Researcher: The target is an acetyltransferase (GNAT) family protein from Halanaerobium, possibly one domain of it: MMTAVSRQSKYTCRQGTLADAEEIHILMQQAFADYAKKKCEQNDQEKVINSALQEELEAVKEDLENNIVLVLSDGEQIIASLRLEEISDKRYLLKRFAVSPDYQNQGLGTMLFQQAVEKLKELNAHYLQLYSSLENEKLICFYQGLGFNCLETDHSKGYERGLWVKTIK

The starting minibinder is: MRITKKNMKELAKIVERRKDDLKVVIFFARASRLVFEDGKEERLLDMFEENRELVGEEAIEKLKRFLN

The predicted pose of the binder on its target:
Amino acid sequence: MMTAVSRQSKYTCRQGTLADAEEIHILMQQAFADYAKKKCEQNDQEKVINSALQEELEAVKEDLENNIVLVLSDGEQIIASLRLEEISDKRYLLKRFAVSPDYQNQGLGTMLFQQAVEKLKELNAHYLQLYSSLENEKLICFYQGLGFNCLETDHSKGYERGLWVKTIK
Amino acid sequence: MRITKKNMKELAKIVERRKDDLKVVIFFARASRLVFEDGKEERLLDMFEENRELVGEEAIEKLKRFLN
């Protein structure tokens, strides 16, 4: 006996617009505040100013106007977002990649990322790069699983971070 | 007089047209950190000249023009 499979997607990926700016701003605050809270609970003597937590709404609007912003929606709200910045003809920077804390561990980051890769292929990008902490094993495993390789490390921001690069082609 | 993100992007385009290589990706990540994070713009030309085979003469000449 074969079970019928529904093809109706619960989630929609699309490019963000200025109308999404406040919702994206709130998403960033929620996702990175959760991350900062977990680090603070493990090391309560350190206050780290996270540039994502201090991002103003105007900076979100600037990215929406000047860069590629992709969002994942559940039909009612934006639950994940990422931004692609062209840093040369062949290279893009992935930044502000966040998934709502309430929706994590469901493969939704990967779903959104796969759409970002398709967009980069349309743009004839060859490389996608990002910086991410090497002090968070879950992030390391996540980016390795997406096909990134850590090519360099540095400590210039007060923590150990890696330059992660994925070849798009 | 000063290297901007726009100038760095122009240099990267010159090098990338001649070489499509992960070594170029790493080189420009290092160059960007040297200038925009470490504030050592004055060492950028040395970095390019030390990597002449990778970056090529056109990029070095362009950088010299940006630096005066």

Modeller: All the structures and outcomes here are computed predictions, not laboratory measurements.

Researcher: The first step changes binder glutamate 16 to arginine and glutamate 37 to glutamine. What do those glutamates touch?

Modeller: Glu16, in helix 1, hydrogen-bonds to target Ser88 and Lys90 and forms a salt bridge with Arg91. Glu37, in helix 2, pairs with target Arg161. The variant scores far below the start and has no reliable placement. Both substitutions remove an acid facing an arginine, so either could be responsible.

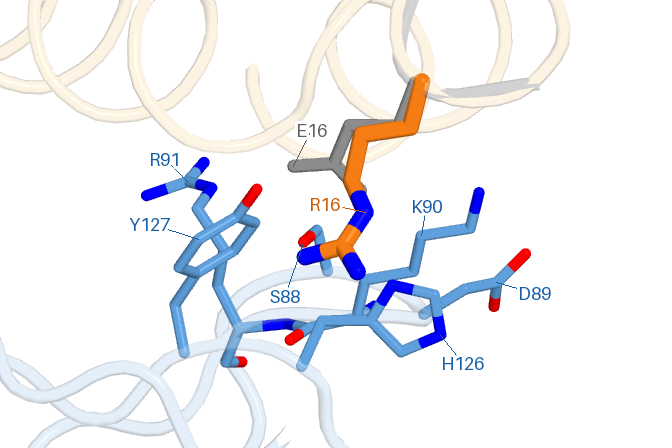
Glutamate 16 to arginine, overlaid on the earlier pose near target Ser88, Lys90 and Arg91, with the old side chain gray, the new one orange and target residues blue. Throughout, dashed lines are the polar contacts of just the one model drawn; the text goes by what most predictions agree on, which may be fewer bonds.

Researcher: What about isoleucine 26 to histidine with alanine 29 to tyrosine?

Modeller: These helix 2 residues rest on target Leu151 and Leu163, respectively. The pair ranks lower. His26 trades its leucine contact for a hydrogen bond to target Glu152, and Tyr29 lies against target Tyr131, Glu152 and Leu163, while binder Arg30 stops packing on Glu152. Lost hydrophobic contact or crowding may outweigh the additions.

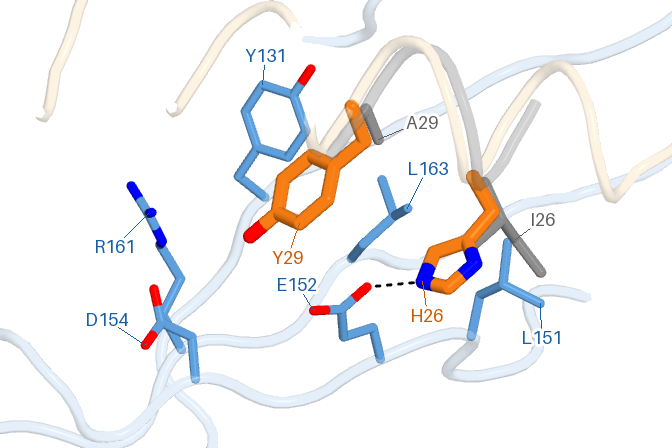
Alanine 29 to tyrosine and isoleucine 26 to histidine, near target Tyr131, Leu151, Glu152 and Leu163.

Researcher: And methionine 1 to serine with lysine 13 to arginine?

Modeller: Met1 has no lasting target contact, while Lys13 in helix 1 pairs with target Asp89. This is a predicted gain, and it becomes the parent sequence. Arg13 keeps Asp89 and also reaches target Glu86, plausibly because its broad charged group can span both acids. Ser1 stays off the interface, though its contribution isn't isolated.

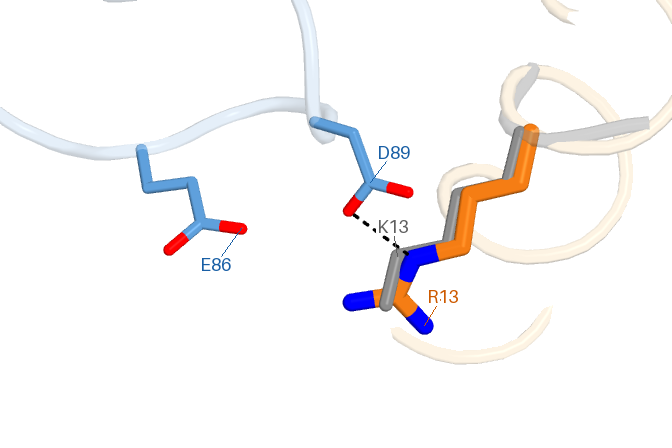
Lysine 13 to arginine, beside target Glu86 and Asp89.

Researcher: How does that parent take aspartate 21 to serine and serine 32 to glutamate?

Modeller: Asp21, in the loop between helices 1 and 2, grazes target Tyr127, and Ser32 in helix 2 has no regular partner. The variant underperforms badly in silico, with no dependable binding position. Such sparse contacts don't explain the loss.

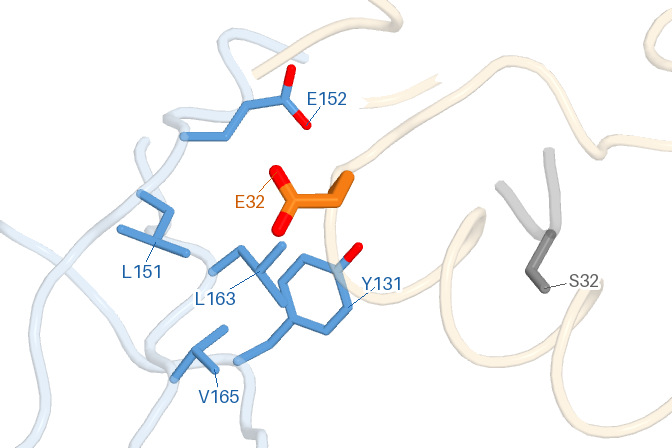
Serine 32 to glutamate, overlaid on the earlier pose, with target Tyr131, Leu151 and Leu163.

Researcher: Suppose aspartate 21 to serine comes with alanine 29 to serine instead.

Modeller: Asp21 again starts at the edge of target Tyr127, and Ala29 against target Leu163. The predicted loss is large, and the placement uncertain. Suspicion falls on the shared substitution at 21, perhaps because aspartate helps shape the loop, but it never appears alone.

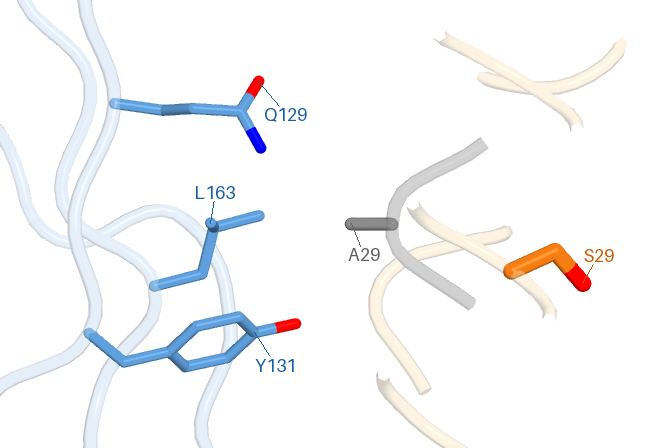
Alanine 29 to serine, overlaid on the earlier pose, near target Gln129, Tyr131 and Leu163.

Researcher: What happens with arginine 18 to lysine and serine 32 to glutamate?

Modeller: Neither Arg18, in helix 1, nor Ser32 consistently meets the target. This ranks far lower, without a trustworthy complex. Glu32 may be poorly tolerated in this parent, or Arg18 may support the binder's fold; the contacts can't say.

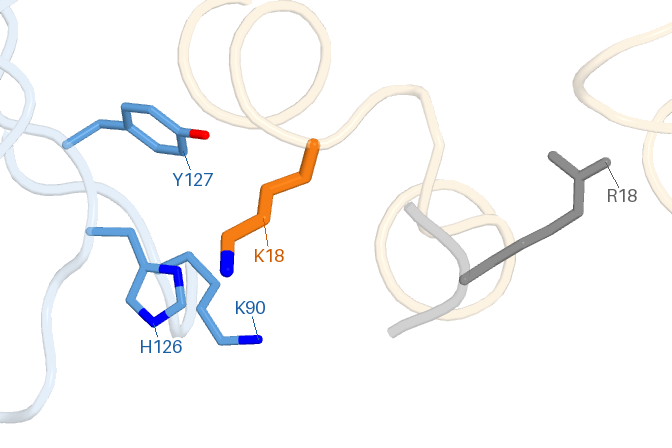
Arginine 18 to lysine, overlaid on the earlier pose, with target Lys90, His126 and Tyr127.

Researcher: Next is glutamate 16 to tyrosine with aspartate 20 to glutamate.

Modeller: Glu16 engages target Ser88, Lys90 and Arg91, and loop residue Asp20 hydrogen-bonds to target His126 and Tyr127. The result is a much poorer predicted binder. Tyr16 only leans on Arg91, without the salt bridge or Ser88 bond. Glu20 still touches both its partners but bonds only to His126, and binder Val25 leaves target Val165. Extra packing elsewhere apparently can't replace the lost interactions.

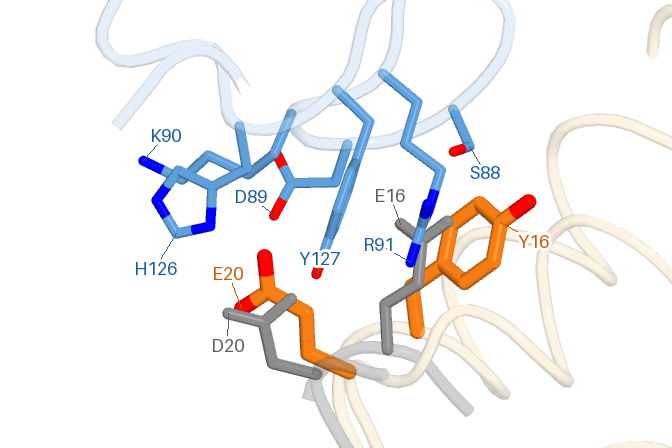
Glutamate 16 to tyrosine and aspartate 20 to glutamate, near target Ser88, Arg91, His126 and Tyr127.

Researcher: And alanine 29 to serine with aspartate 38 to asparagine?

Modeller: Ala29 sits on target Leu163, while Asp38 in helix 2 has no stable contact. The pair scores above the parent sequence and replaces it. Ser29 keeps Leu163 and hydrogen-bonds to target Gln129, and Asn38 brushes target Ser156. Binder Lys5 also pairs with target Glu85, and binder Arg33 packs against target Tyr131. Serine probably fits by adding a hydroxyl with little bulk, although Asn38 may share the credit. Its earlier loss alongside Ser21 now points more toward position 21.

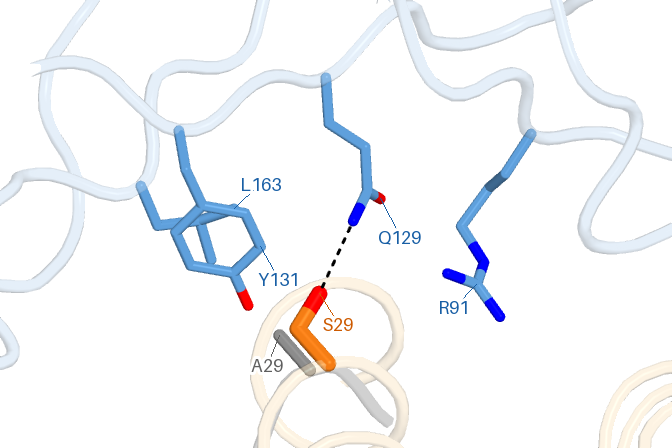
Alanine 29 to serine, among target Gln129, Tyr131 and Leu163.

Researcher: From there, what about aspartate 20 to glycine and arginine 33 to asparagine?

Modeller: Asp20 bonds to target His126 and Tyr127. Arg33, in helix 2, packs and bonds with target Tyr131 and pairs with Glu152 and Asp154, despite the nearby positive Arg161. The variant ranks far lower. Gly20 keeps only a backbone bond to Tyr127. Asn33 hydrogen-bonds to Tyr131, Asp154 and Arg161, but its salt bridges are gone, as is binder Glu37's to Arg161. Neutral bonds may be a poor exchange for charge pairs here.

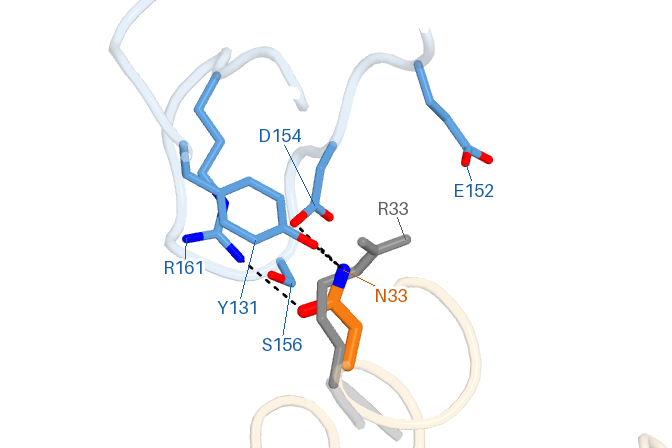
Arginine 33 to asparagine, near target Tyr131, Glu152, Asp154 and Arg161.

Researcher: How about lysine 23 to glutamate with serine 32 to glutamate?

Modeller: Both lie in helix 2 without persistent target contacts. This variant outperforms the parent sequence in silico and is carried forward. Glu32 forms a salt bridge with target Arg91, while Glu23 remains unengaged. Binder Asp20 now pairs with target Lys90, and binder Asp21 makes a backbone bond to target Tyr127. Another acid plausibly suits this basic patch. Yet Glu32 appeared in two large losses, so its value seems to depend on context, perhaps binder Glu23, Ser29 or Asn38.

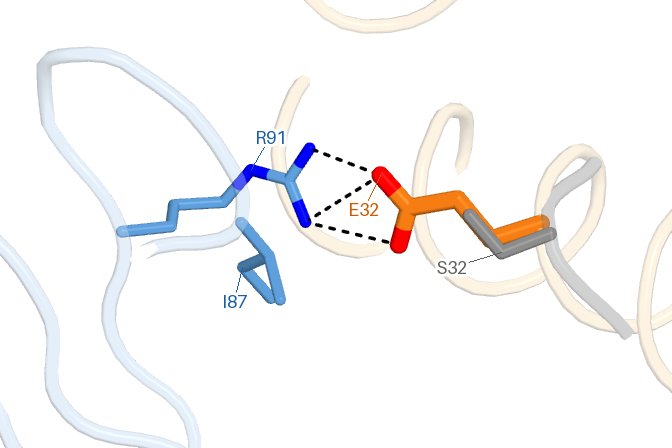
Serine 32 to glutamate, beside target Ile87 and Arg91.

Researcher: Then glutamate 32 to tryptophan and glutamate 37 to aspartate?

Modeller: These pair with target Arg91 and Arg161, respectively, with Glu37 also near the like-charged target Asp154. The step is a predicted loss. Trp32 rests on target Ile87, and the shorter Asp37 only skims target Lys157 and Arg161. Both salt bridges vanish, along with binder Asp21's bond to target Tyr127, suggesting that reach matters as well as charge.

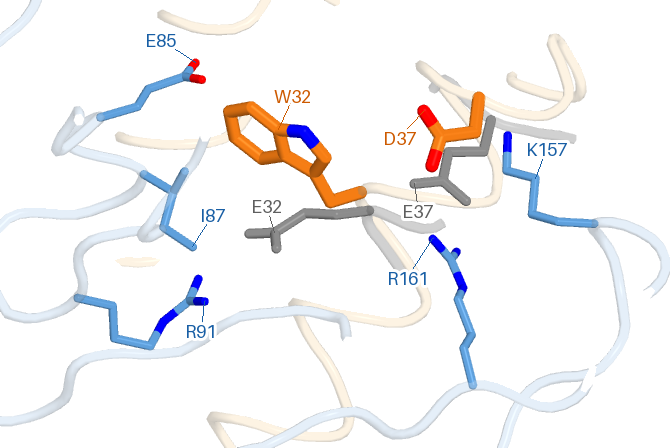
Glutamate 37 to aspartate and glutamate 32 to tryptophan, near target Ile87, Arg91, Lys157 and Arg161.

Researcher: What of glutamate 16 to lysine with asparagine 38 to valine?

Modeller: Glu16 holds target Ser88, Lys90 and Arg91, whereas Asn38 just grazes target Ser156. It scores far below the parent sequence. Lys16 bonds only to the backbone of target Asp89, and Val38 loses touch. The salt bridges from binder Arg13 to Asp89 and binder Asp20 to Lys90 also go. A positive charge beside Lys90 and Arg91 likely unsettles the whole patch.

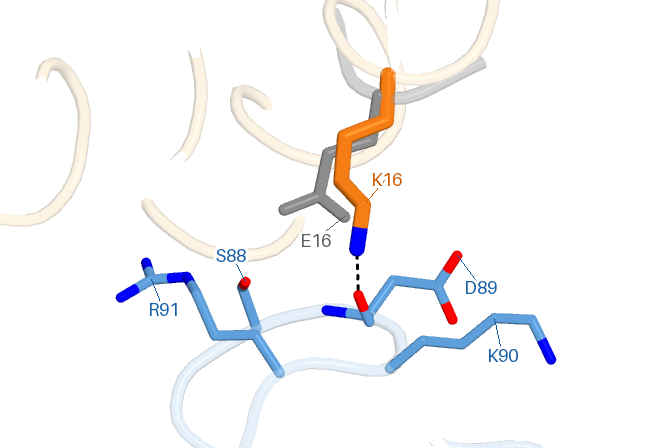
Glutamate 16 to lysine, near target Ser88, Asp89, Lys90 and Arg91.

Researcher: And arginine 13 to glutamine with arginine 33 to methionine?

Modeller: Arg13 pairs with target Asp89, and Arg33 engages target Tyr131 and Glu152. This is a poorer predicted binder. Gln13 still hydrogen-bonds to Asp89, and Met33 lies against target Tyr131 and Asp154, but neither supplies charge, the probable cost. Binder Glu37 gains a salt bridge to target Lys157, while binder Asp20 loses target Lys90.

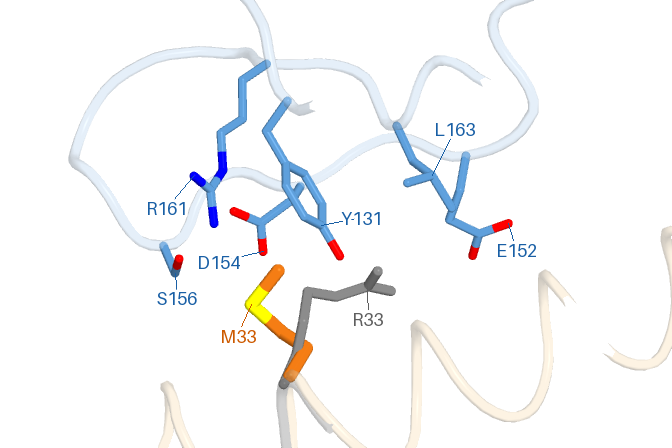
Arginine 33 to methionine, among target Tyr131, Glu152 and Asp154.

Researcher: What about isoleucine 14 to alanine and glutamate 50 to arginine?

Modeller: Ile14 in helix 1 and Glu50 in helix 3 have no sustained target contact. The variant suffers a large predicted loss and cannot be placed reliably. The interface offers no explanation, though shrinking Ile14 might loosen the binder's core.

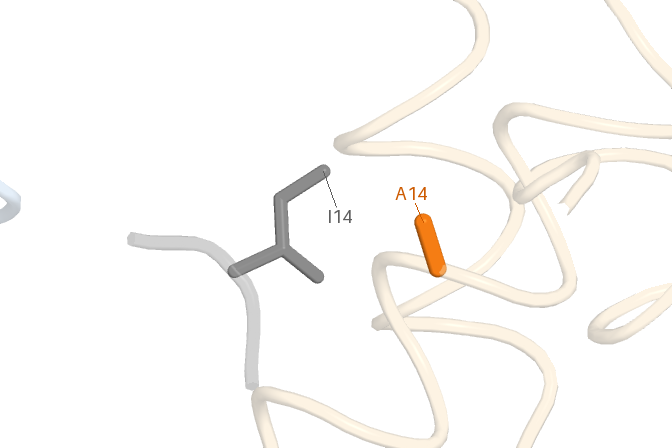
Isoleucine 14 to alanine, overlaid on the earlier pose, with no target residue close enough to draw.

Researcher: Now aspartate 21 to asparagine with arginine 33 to tyrosine?

Modeller: Asp21 makes its backbone bond to target Tyr127, and Arg33 contacts target Tyr131 and Glu152. The pair underperforms severely in silico, leaving the binding position unresolved. Losing either charge could matter, and both positions have featured in earlier losses.

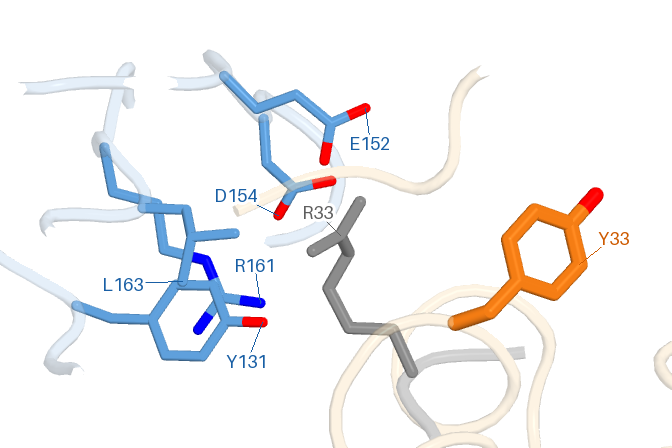
Arginine 33 to tyrosine, overlaid on the earlier pose, near target Tyr131, Glu152 and Arg161.

Researcher: How do phenylalanine 28 to leucine and lysine 40 to glutamate fare?

Modeller: Phe28 in helix 2 lightly touches target Arg91, and loop residue Lys40 has no fixed partner. The variant ranks about level, so the parent sequence stays. Leu28 packs against Arg91, and Glu40 remains free. Both positions may be tolerant, unless their effects cancel.

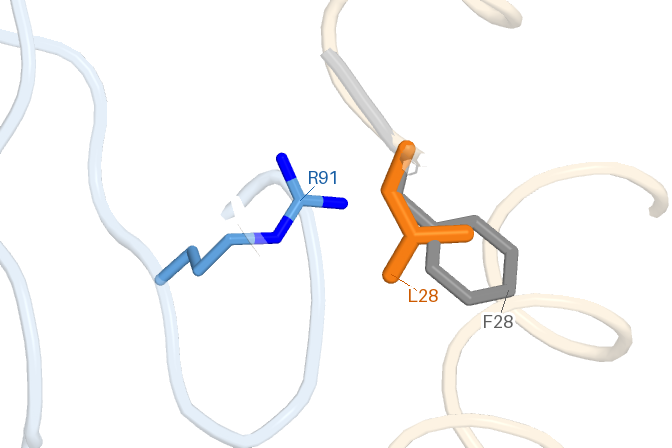
Phenylalanine 28 to leucine, beside target Arg91.

Researcher: And glutamate 16 to alanine with leucine 22 to isoleucine?

Modeller: Glu16 engages target Ser88, Lys90 and Arg91, and Leu22 in helix 2 nestles against target Tyr127 and Leu151. This ranks far lower, with no credible placement. Alanine cannot make glutamate's side-chain bonds, which fits the other losses at 16, though isoleucine's different branching could contribute.

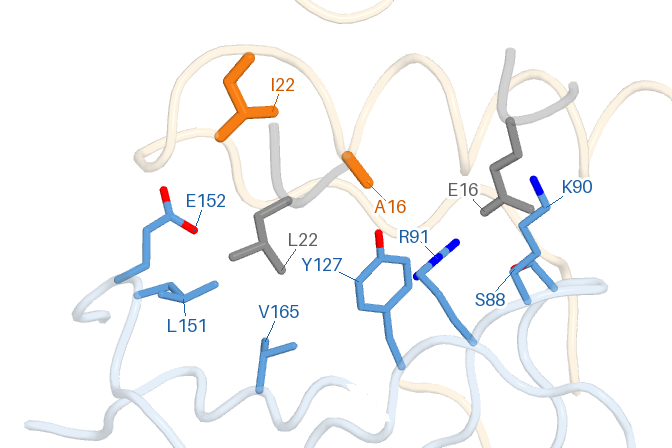
Leucine 22 to isoleucine and glutamate 16 to alanine, overlaid on the earlier pose, near target Arg91, Tyr127 and Leu151.

Researcher: Which design comes out best overall?

Modeller: The one carrying binder Ser1, Arg13, Glu23, Ser29, Glu32 and Asn38. It scores far above the start, with a confidently predicted interface. Its sequence is: SRITKKNMKELARIVERRKDDLEVVIFFSRAERLVFENGKEERLLDMFEENRELVGEEAIEKLKRFLN

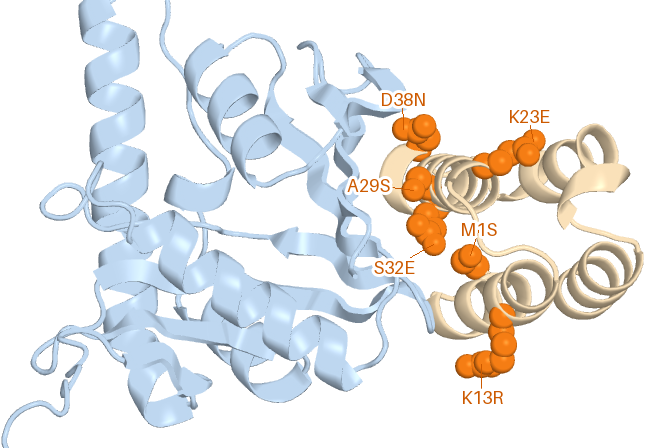
The final complex, with the target pale blue, the binder pale orange and side chains that differ from the start as orange spheres.

Researcher: So what does this target want from a binder?

Modeller: The predictions favor matched charges around a compact hydrophobic center. Binder Glu16, Asp20 and, in the right context, Glu32 meet target Lys90 and Arg91, while Glu37 reaches target Arg161. Binder Lys5 and Arg13 face target Glu85 and Asp89, and binder Arg30 and Arg33 face target Glu152. Between these patches, binder Leu22, Val25 and Ile26 cover target Tyr127, Leu151 and Val165, and a small polar Ser29 fits against target Gln129 and Leu163.

The predictions disfavor replacing Glu16 most consistently, and also replacing Asp20, Asp21 or Arg33, shortening Glu37, or putting large aromatics at 29 or 32. Even residues off the interface, such as binder Ile14, deserve caution. Since every substitution comes paired, these preferences for individual positions remain inferences.